# Fitting a helical minibinder to L-rhamnose mutarotase

A patch of greasy side chains with charged residues at its edges poses two problems at once. A binder has to cover the nonpolar surface closely enough to displace water, while leaving every nearby polar group either solvated or paired. Here that patch belongs to L-rhamnose mutarotase from Cohnella, and the binder is a helical protein of 81 residues.

The target sequence: MKRHAYRMSVKKGCEEIYIKHHEQVLPGLLQALKESGIRNYSIFMDGTDLFAYMECDDIDGAWAYVRSHPANEEWSILLTPIMALVDSKDVEPRMKPMKEVFRLDDE

The starting binder: DRYDIMIEIYDNFVFIYKYMKKHVSGGGSESDRELRRLFREYRRIMIELIEGVDDLSDEEFQEIYDELDEVFEKIMEIINQ

Co-folded model of the target and the binder:
Amino acid sequence: MKRHAYRMSVKKGCEEIYIKHHEQVLPGLLQALKESGIRNYSIFMDGTDLFAYMECDDIDGAWAYVRSHPANEEWSILLTPIMALVDSKDVEPRMKPMKEVFRLDDE
Amino acid sequence: DRYDIMIEIYDNFVFIYKYMKKHVSGGGSESDRELRRLFREYRRIMIELIEGVDDLSDEEFQEIYDELDEVFEKIMEIINQ
């Protein structure tokens, strides 16, 4: 299964808001993510820096599916105000792809 | 302080959104249309405070916060009808 990593960022002072908002992710978004084929999705935070890791064989198809889902629109309306690197007019948080530079073989 | 205020205004933002989703149809009632308009205004002003949290003077921050609180009061008047 192919691996993907992304950088995101929260606005300064919004770290606690981000954490609280992720304590209970919208059930519809959780369902959409599971249906998209994304697996092992984790988000790590250090200050305002966010690092997302996930596995998916067709990541472009998965994101297209999630973006079309009504729950993603709701999540983006709520989340975009506290995310950095995005305009307030953006409909979803901006994710910057990261290059994989090492993987220990998981035999 | 300002970061505590940011948490409060965001919690209010989420509350208003959840209320609208539960109780406001896509219908044409004047109260529903006004509530949607006020929500967009609340969101706009909230973003202004968040983006300016470190750069606004105390006077500027208070003025924008007062504008936001005024919008919030109008929203709560509609919700409590």

All structures and binding effects here are computed estimates, and none has been tested at the bench. Each mutant is made from the best design so far. Target residues are always labelled as such, and all others belong to the binder.

## Around the target's proline

The first mutation is I47W, in the binder's second helix, where isoleucine rests against target P81. Predicted affinity is reduced, so I47 stays. The tryptophan lies against target T80 instead, and several other contacts rearrange, with R43 leaving the proline and D54 losing its salt bridge to target K12. The indole may be too bulky for the isoleucine's place.

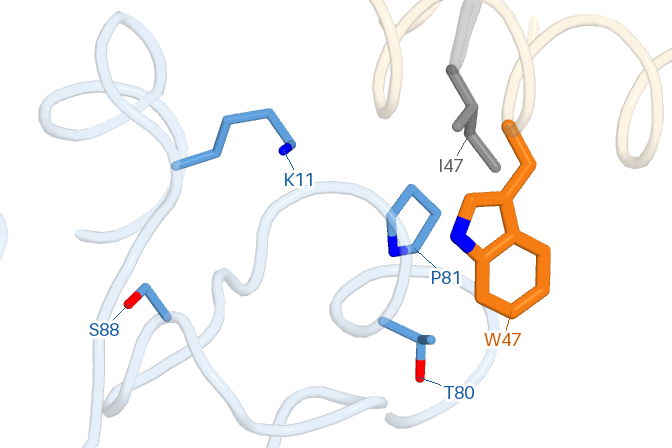
I47W with target K11, T80, P81 and S88, showing the old side chain in gray, the new one in orange and target residues in blue. Each close-up shows one of several predicted models, with close polar atoms joined by dashes; the text follows the consensus of the predictions, so the two can differ.

R43M/L68A changes an arginine that touches target P81 and a third-helix leucine with no stable target contact. The pair is likely an improvement, and this becomes the best design so far. Neither new residue settles against the target, but Y10 gains a hydrogen bond to target H21. The benefit may therefore be indirect, and it cannot be assigned to either mutation alone.

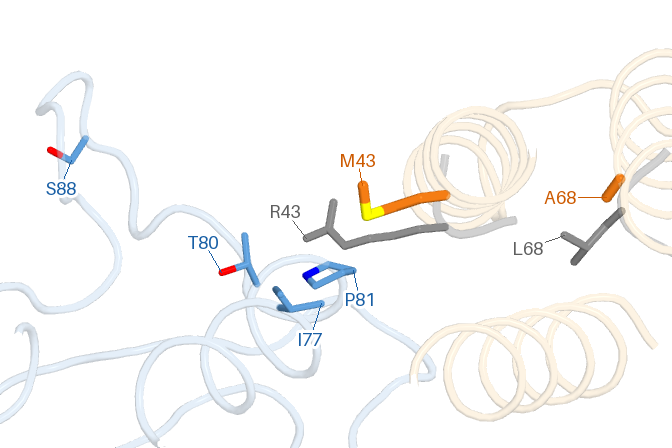
R43M/L68A with target I77, T80, P81 and S88.

## The hydrophobic patch and the lysine loop

Y17R replaces a first-helix tyrosine that lies across target E74, I77 and L78. Its modelled binding falls far behind the best design so far. Arginine forms a salt bridge with target E74 and still touches target I77, but gives up target L78. An exposed ion pair is probably poor compensation for uncovering that leucine.

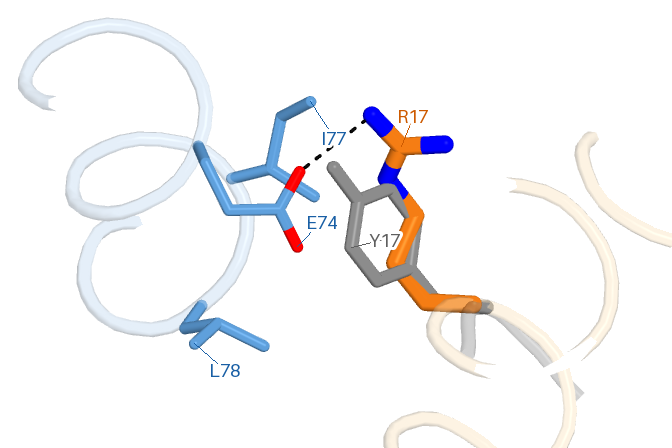
Y17R with target E74, I77 and L78.

D54V removes a second-helix aspartate that pairs with K12 in a target loop. Predicted binding is flat, and D54 is retained. Valine leans against the same lysine, so nonpolar contact may roughly make up for the lost salt bridge.

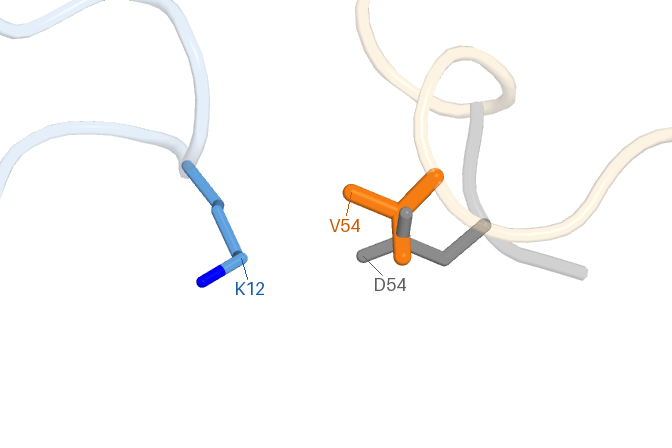
D54V with target K12.

M46Y puts an aromatic ring where a second-helix methionine meets target P81. Computed affinity drops sharply, and the mutation is discarded. No reliable bound arrangement emerges, so there are no new contacts to interpret. Perhaps flexible methionine fits a space that a rigid ring cannot.

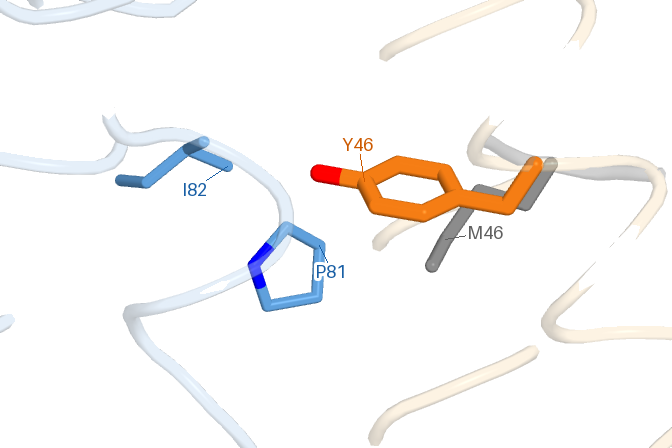
M46Y laid onto the earlier design's pose, with target P81 and I82.

E51R reverses the charge of a second-helix glutamate that forms a salt bridge with target K11. It is likely a wash, and E51 stays. The arginine only grazes that lysine, while D54 switches from target K12 to target K11, which may cushion the change. Y3 also loses touch with target G13, and F13 with target P81.

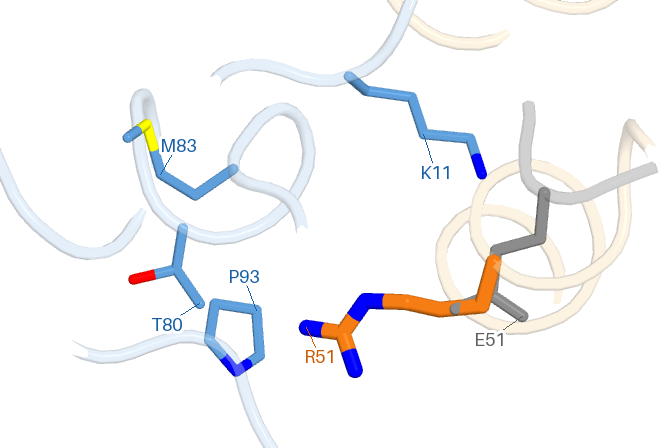
E51R with target K11, T80, M83 and P93.

## Along the binder's first helix

Y10R replaces a tyrosine that nestles against target I17 and I82 and hydrogen bonds to target H21 and the backbone of target L78. Predicted binding trails the best design so far by a wide margin, and the mutant cannot be placed on the target with confidence. Arginine can donate hydrogen bonds, but its charge probably sits badly between two isoleucines.

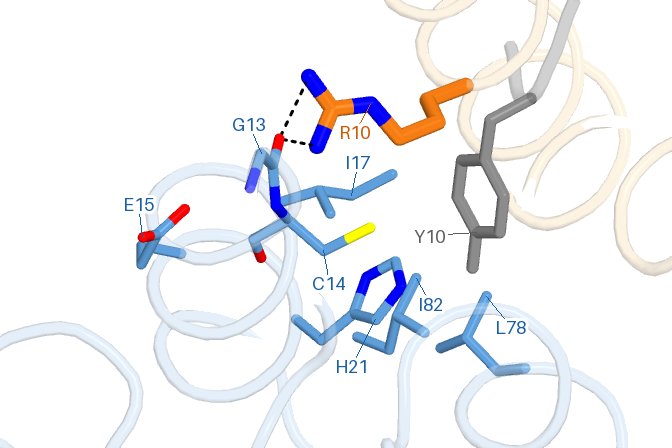
Y10R with target G13, C14, E15, I17, H21, L78 and I82.

Y17S trims the ring covering target E74, I77 and L78 to a small polar side chain. Modelled binding goes down, so the tyrosine remains. Serine only brushes target I77 and L78. As with arginine here, the likely cost is poorer coverage of the nonpolar surface.

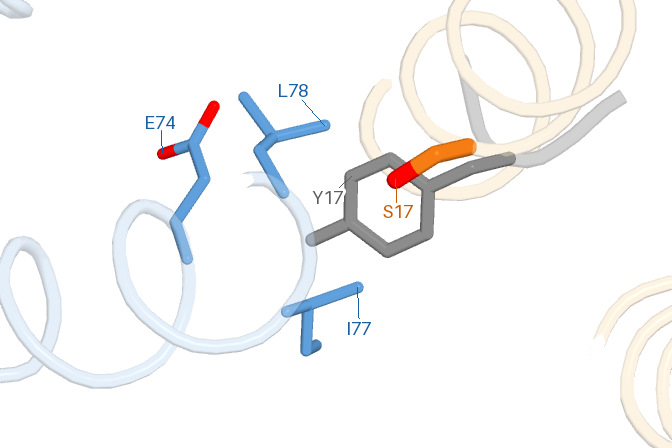
Y17S with target E74, I77 and L78.

One helical turn along, K21Y replaces a lysine that lies against target E74 and forms a salt bridge with it. Expected affinity is reduced, and K21 is kept. The tyrosine finds no lasting contact, which suggests that the charge pair is what makes this position useful.

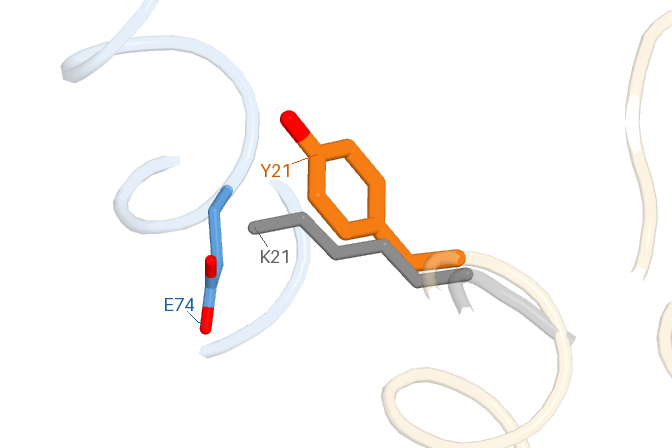
K21Y with target E74.

F13L shrinks a phenylalanine that spans target I77, L78 and P81. It is likely a setback and is not kept. Leucine scarcely reaches target L78, and the binder shifts. I7 settles against target I17, M6 leaves target G13, and Y10 trades its contacts with target L78 and I82 for target K20 and the backbone of target H21. The broad phenyl ring seems to help set the binder's position.

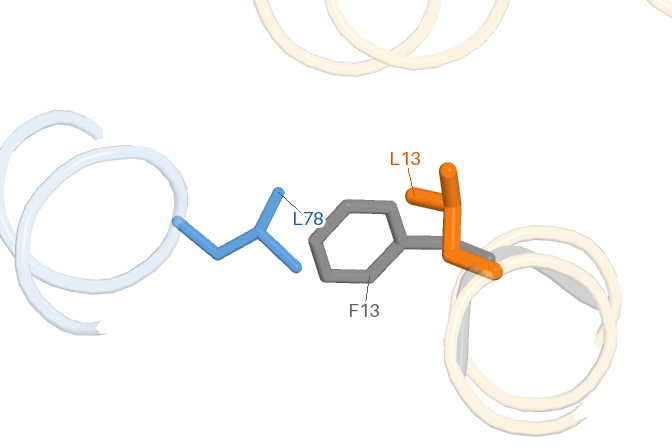
F13L with target L78, the old binder laid onto the new pose.

I7Y/Y10F enlarges an isoleucine that grazes target I17 and removes the hydroxyl from the tyrosine that hydrogen bonds to target H21 and L78. Computed binding lags far behind the best design so far. Y7 rests on target I17, and F10 touches target I17, H21 and I82, but both hydrogen bonds are gone. The missing hydroxyl is a plausible cause, although the added bulk at position 7 could also contribute.

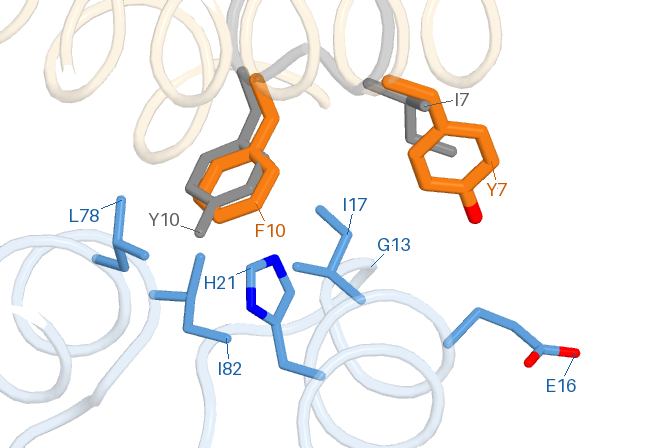
I7Y/Y10F with target G13, E16, I17, H21, L78 and I82.

I7D/I47L alters two isoleucines, one lightly touching target I17 and the other resting on target P81. Predicted binding is down steeply, and both isoleucines stay. The mutant has no trustworthy docked structure. A carboxylate beside nonpolar surface could be costly, as could leucine's different branching, and this pair cannot separate the two.

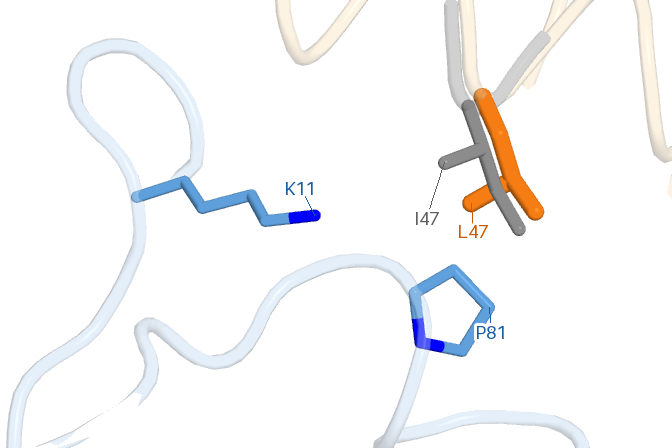
I47L with target K11 and P81.

## The charged edges and their neighbours

E51D shortens the acid paired with target K11 by one methylene group. Predicted affinity improves, and E51D joins R43M/L68A in the best design so far. Aspartate makes the same salt bridge, so the contacts do not explain the gain. One possibility is that a shorter side chain gives up less freedom when it pairs.

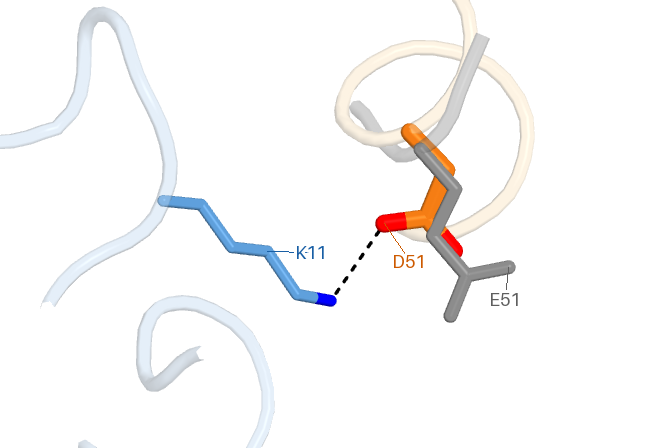
E51D with target K11.

K21F/D55E replaces the lysine paired with target E74 and lengthens a second-helix aspartate that has no regular target partner. The combination is likely a setback, and it is dropped. Neither new side chain holds a contact with the target. Loss of the salt bridge is the probable reason, in line with K21Y, though D55E may play a part.

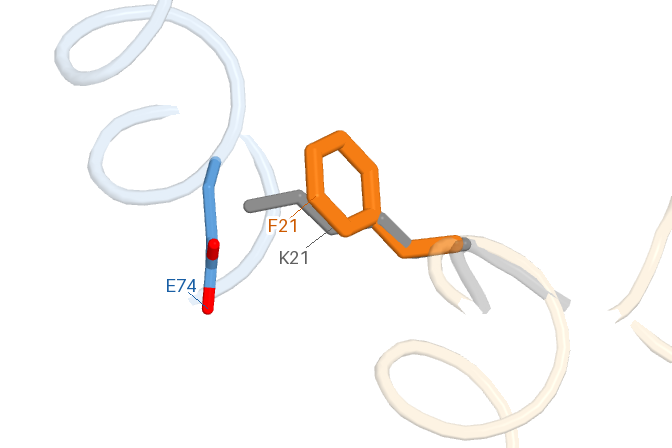
K21F with target E74.

Y17L/K18R changes the tyrosine over target E74, I77 and L78, along with a neighbouring lysine that just reaches target E74. Modelled binding resembles that of the best design so far, and the pair is not adopted. Leucine covers target I77 and L78, while R18 forms a salt bridge with target E74. The two residues appear to divide the tyrosine's work between them.

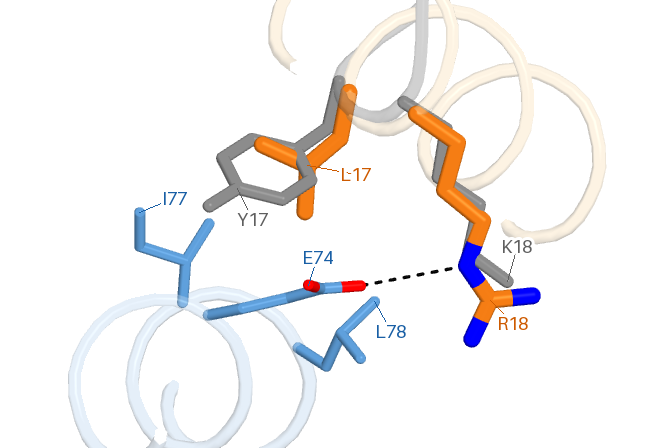
Y17L/K18R with target E74, I77 and L78.

E8R/Y17V swaps the same tyrosine for valine and reverses a first-helix charge that has no stable target contact. Expected binding is flat, so neither mutation carries forward. R8 finds no partner on the target, valine covers target I77 and L78, and the existing K18 now pairs with target E74. A smaller hydrophobe again seems adequate at position 17, at least with a salt bridge next door.

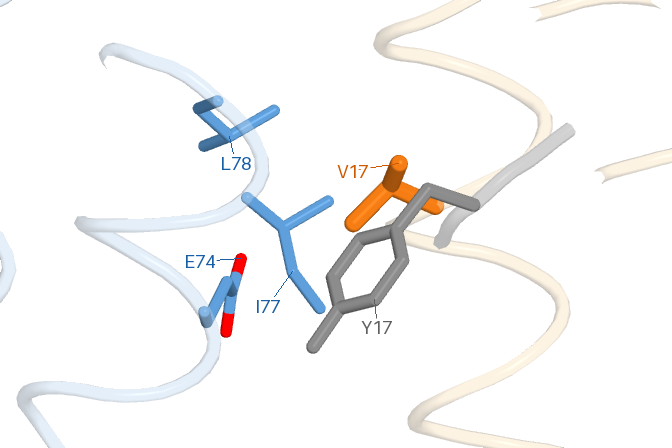
Y17V with target E74, I77 and L78.

K21F, now on its own, removes the lysine that bridges to target E74. Computed affinity is reduced, and the lysine stays. Phenylalanine makes no persistent contact. This mutation is thus enough to cause a loss without D55E, supporting the idea that the charge pair matters.

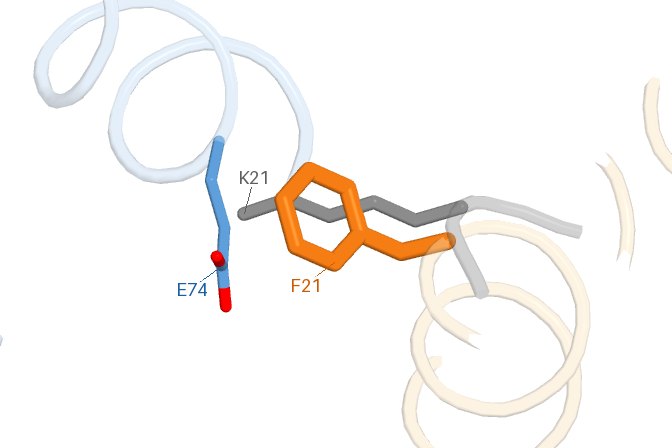
K21F with target E74.

D32A/M43Q changes two second-helix residues, neither in steady contact with the target. It is likely a wash and is set aside. A32 makes no lasting contact, and Q43 only skims target P81. Methionine itself therefore seems dispensable at position 43.

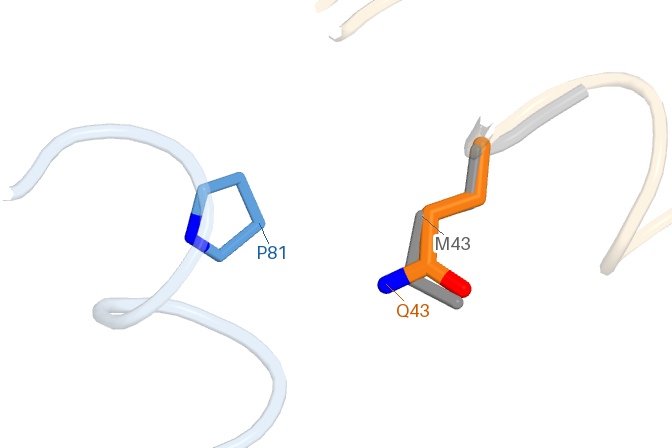
M43Q with target P81.

## The interface as a whole

The best design overall carries R43M/E51D/L68A. It is predicted to bind far better than the starting design, and its interface is modelled with confidence.

Its sequence: DRYDIMIEIYDNFVFIYKYMKKHVSGGGSESDRELRRLFREYMRIMIELIDGVDDLSDEEFQEIYDEADEVFEKIMEIINQ

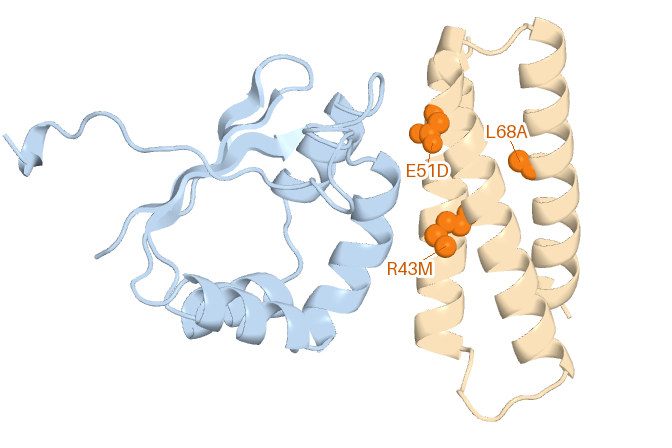
The final complex, with the target in pale blue, the binder in pale orange and side chains that differ from the start as orange spheres.

The predictions favor a binder whose first helix covers the target's nonpolar patch. Position 10 wants tyrosine, with its ring against target I17 and I82 and hydrogen bonds to target H21 and the backbone of target L78. Position 13 prefers phenylalanine to leucine for spanning target I77, L78 and P81. Position 17 needs a side chain that covers both target I77 and L78. Tyrosine does so, as do leucine and valine in mutants where residue 18 pairs with target E74. On the second helix, the moderately sized M46 and I47 suit target P81.

At the edges, the predictions favor lysine at position 21 opposite target E74 and aspartate at position 51 opposite target K11, while positions 43 and 54 look more forgiving. They argue against large rings at 46 or 47, aromatics at 21, arginine at 10 or 17, and serine at 17. On this target, charge pairs appear most useful when they leave the central packing intact.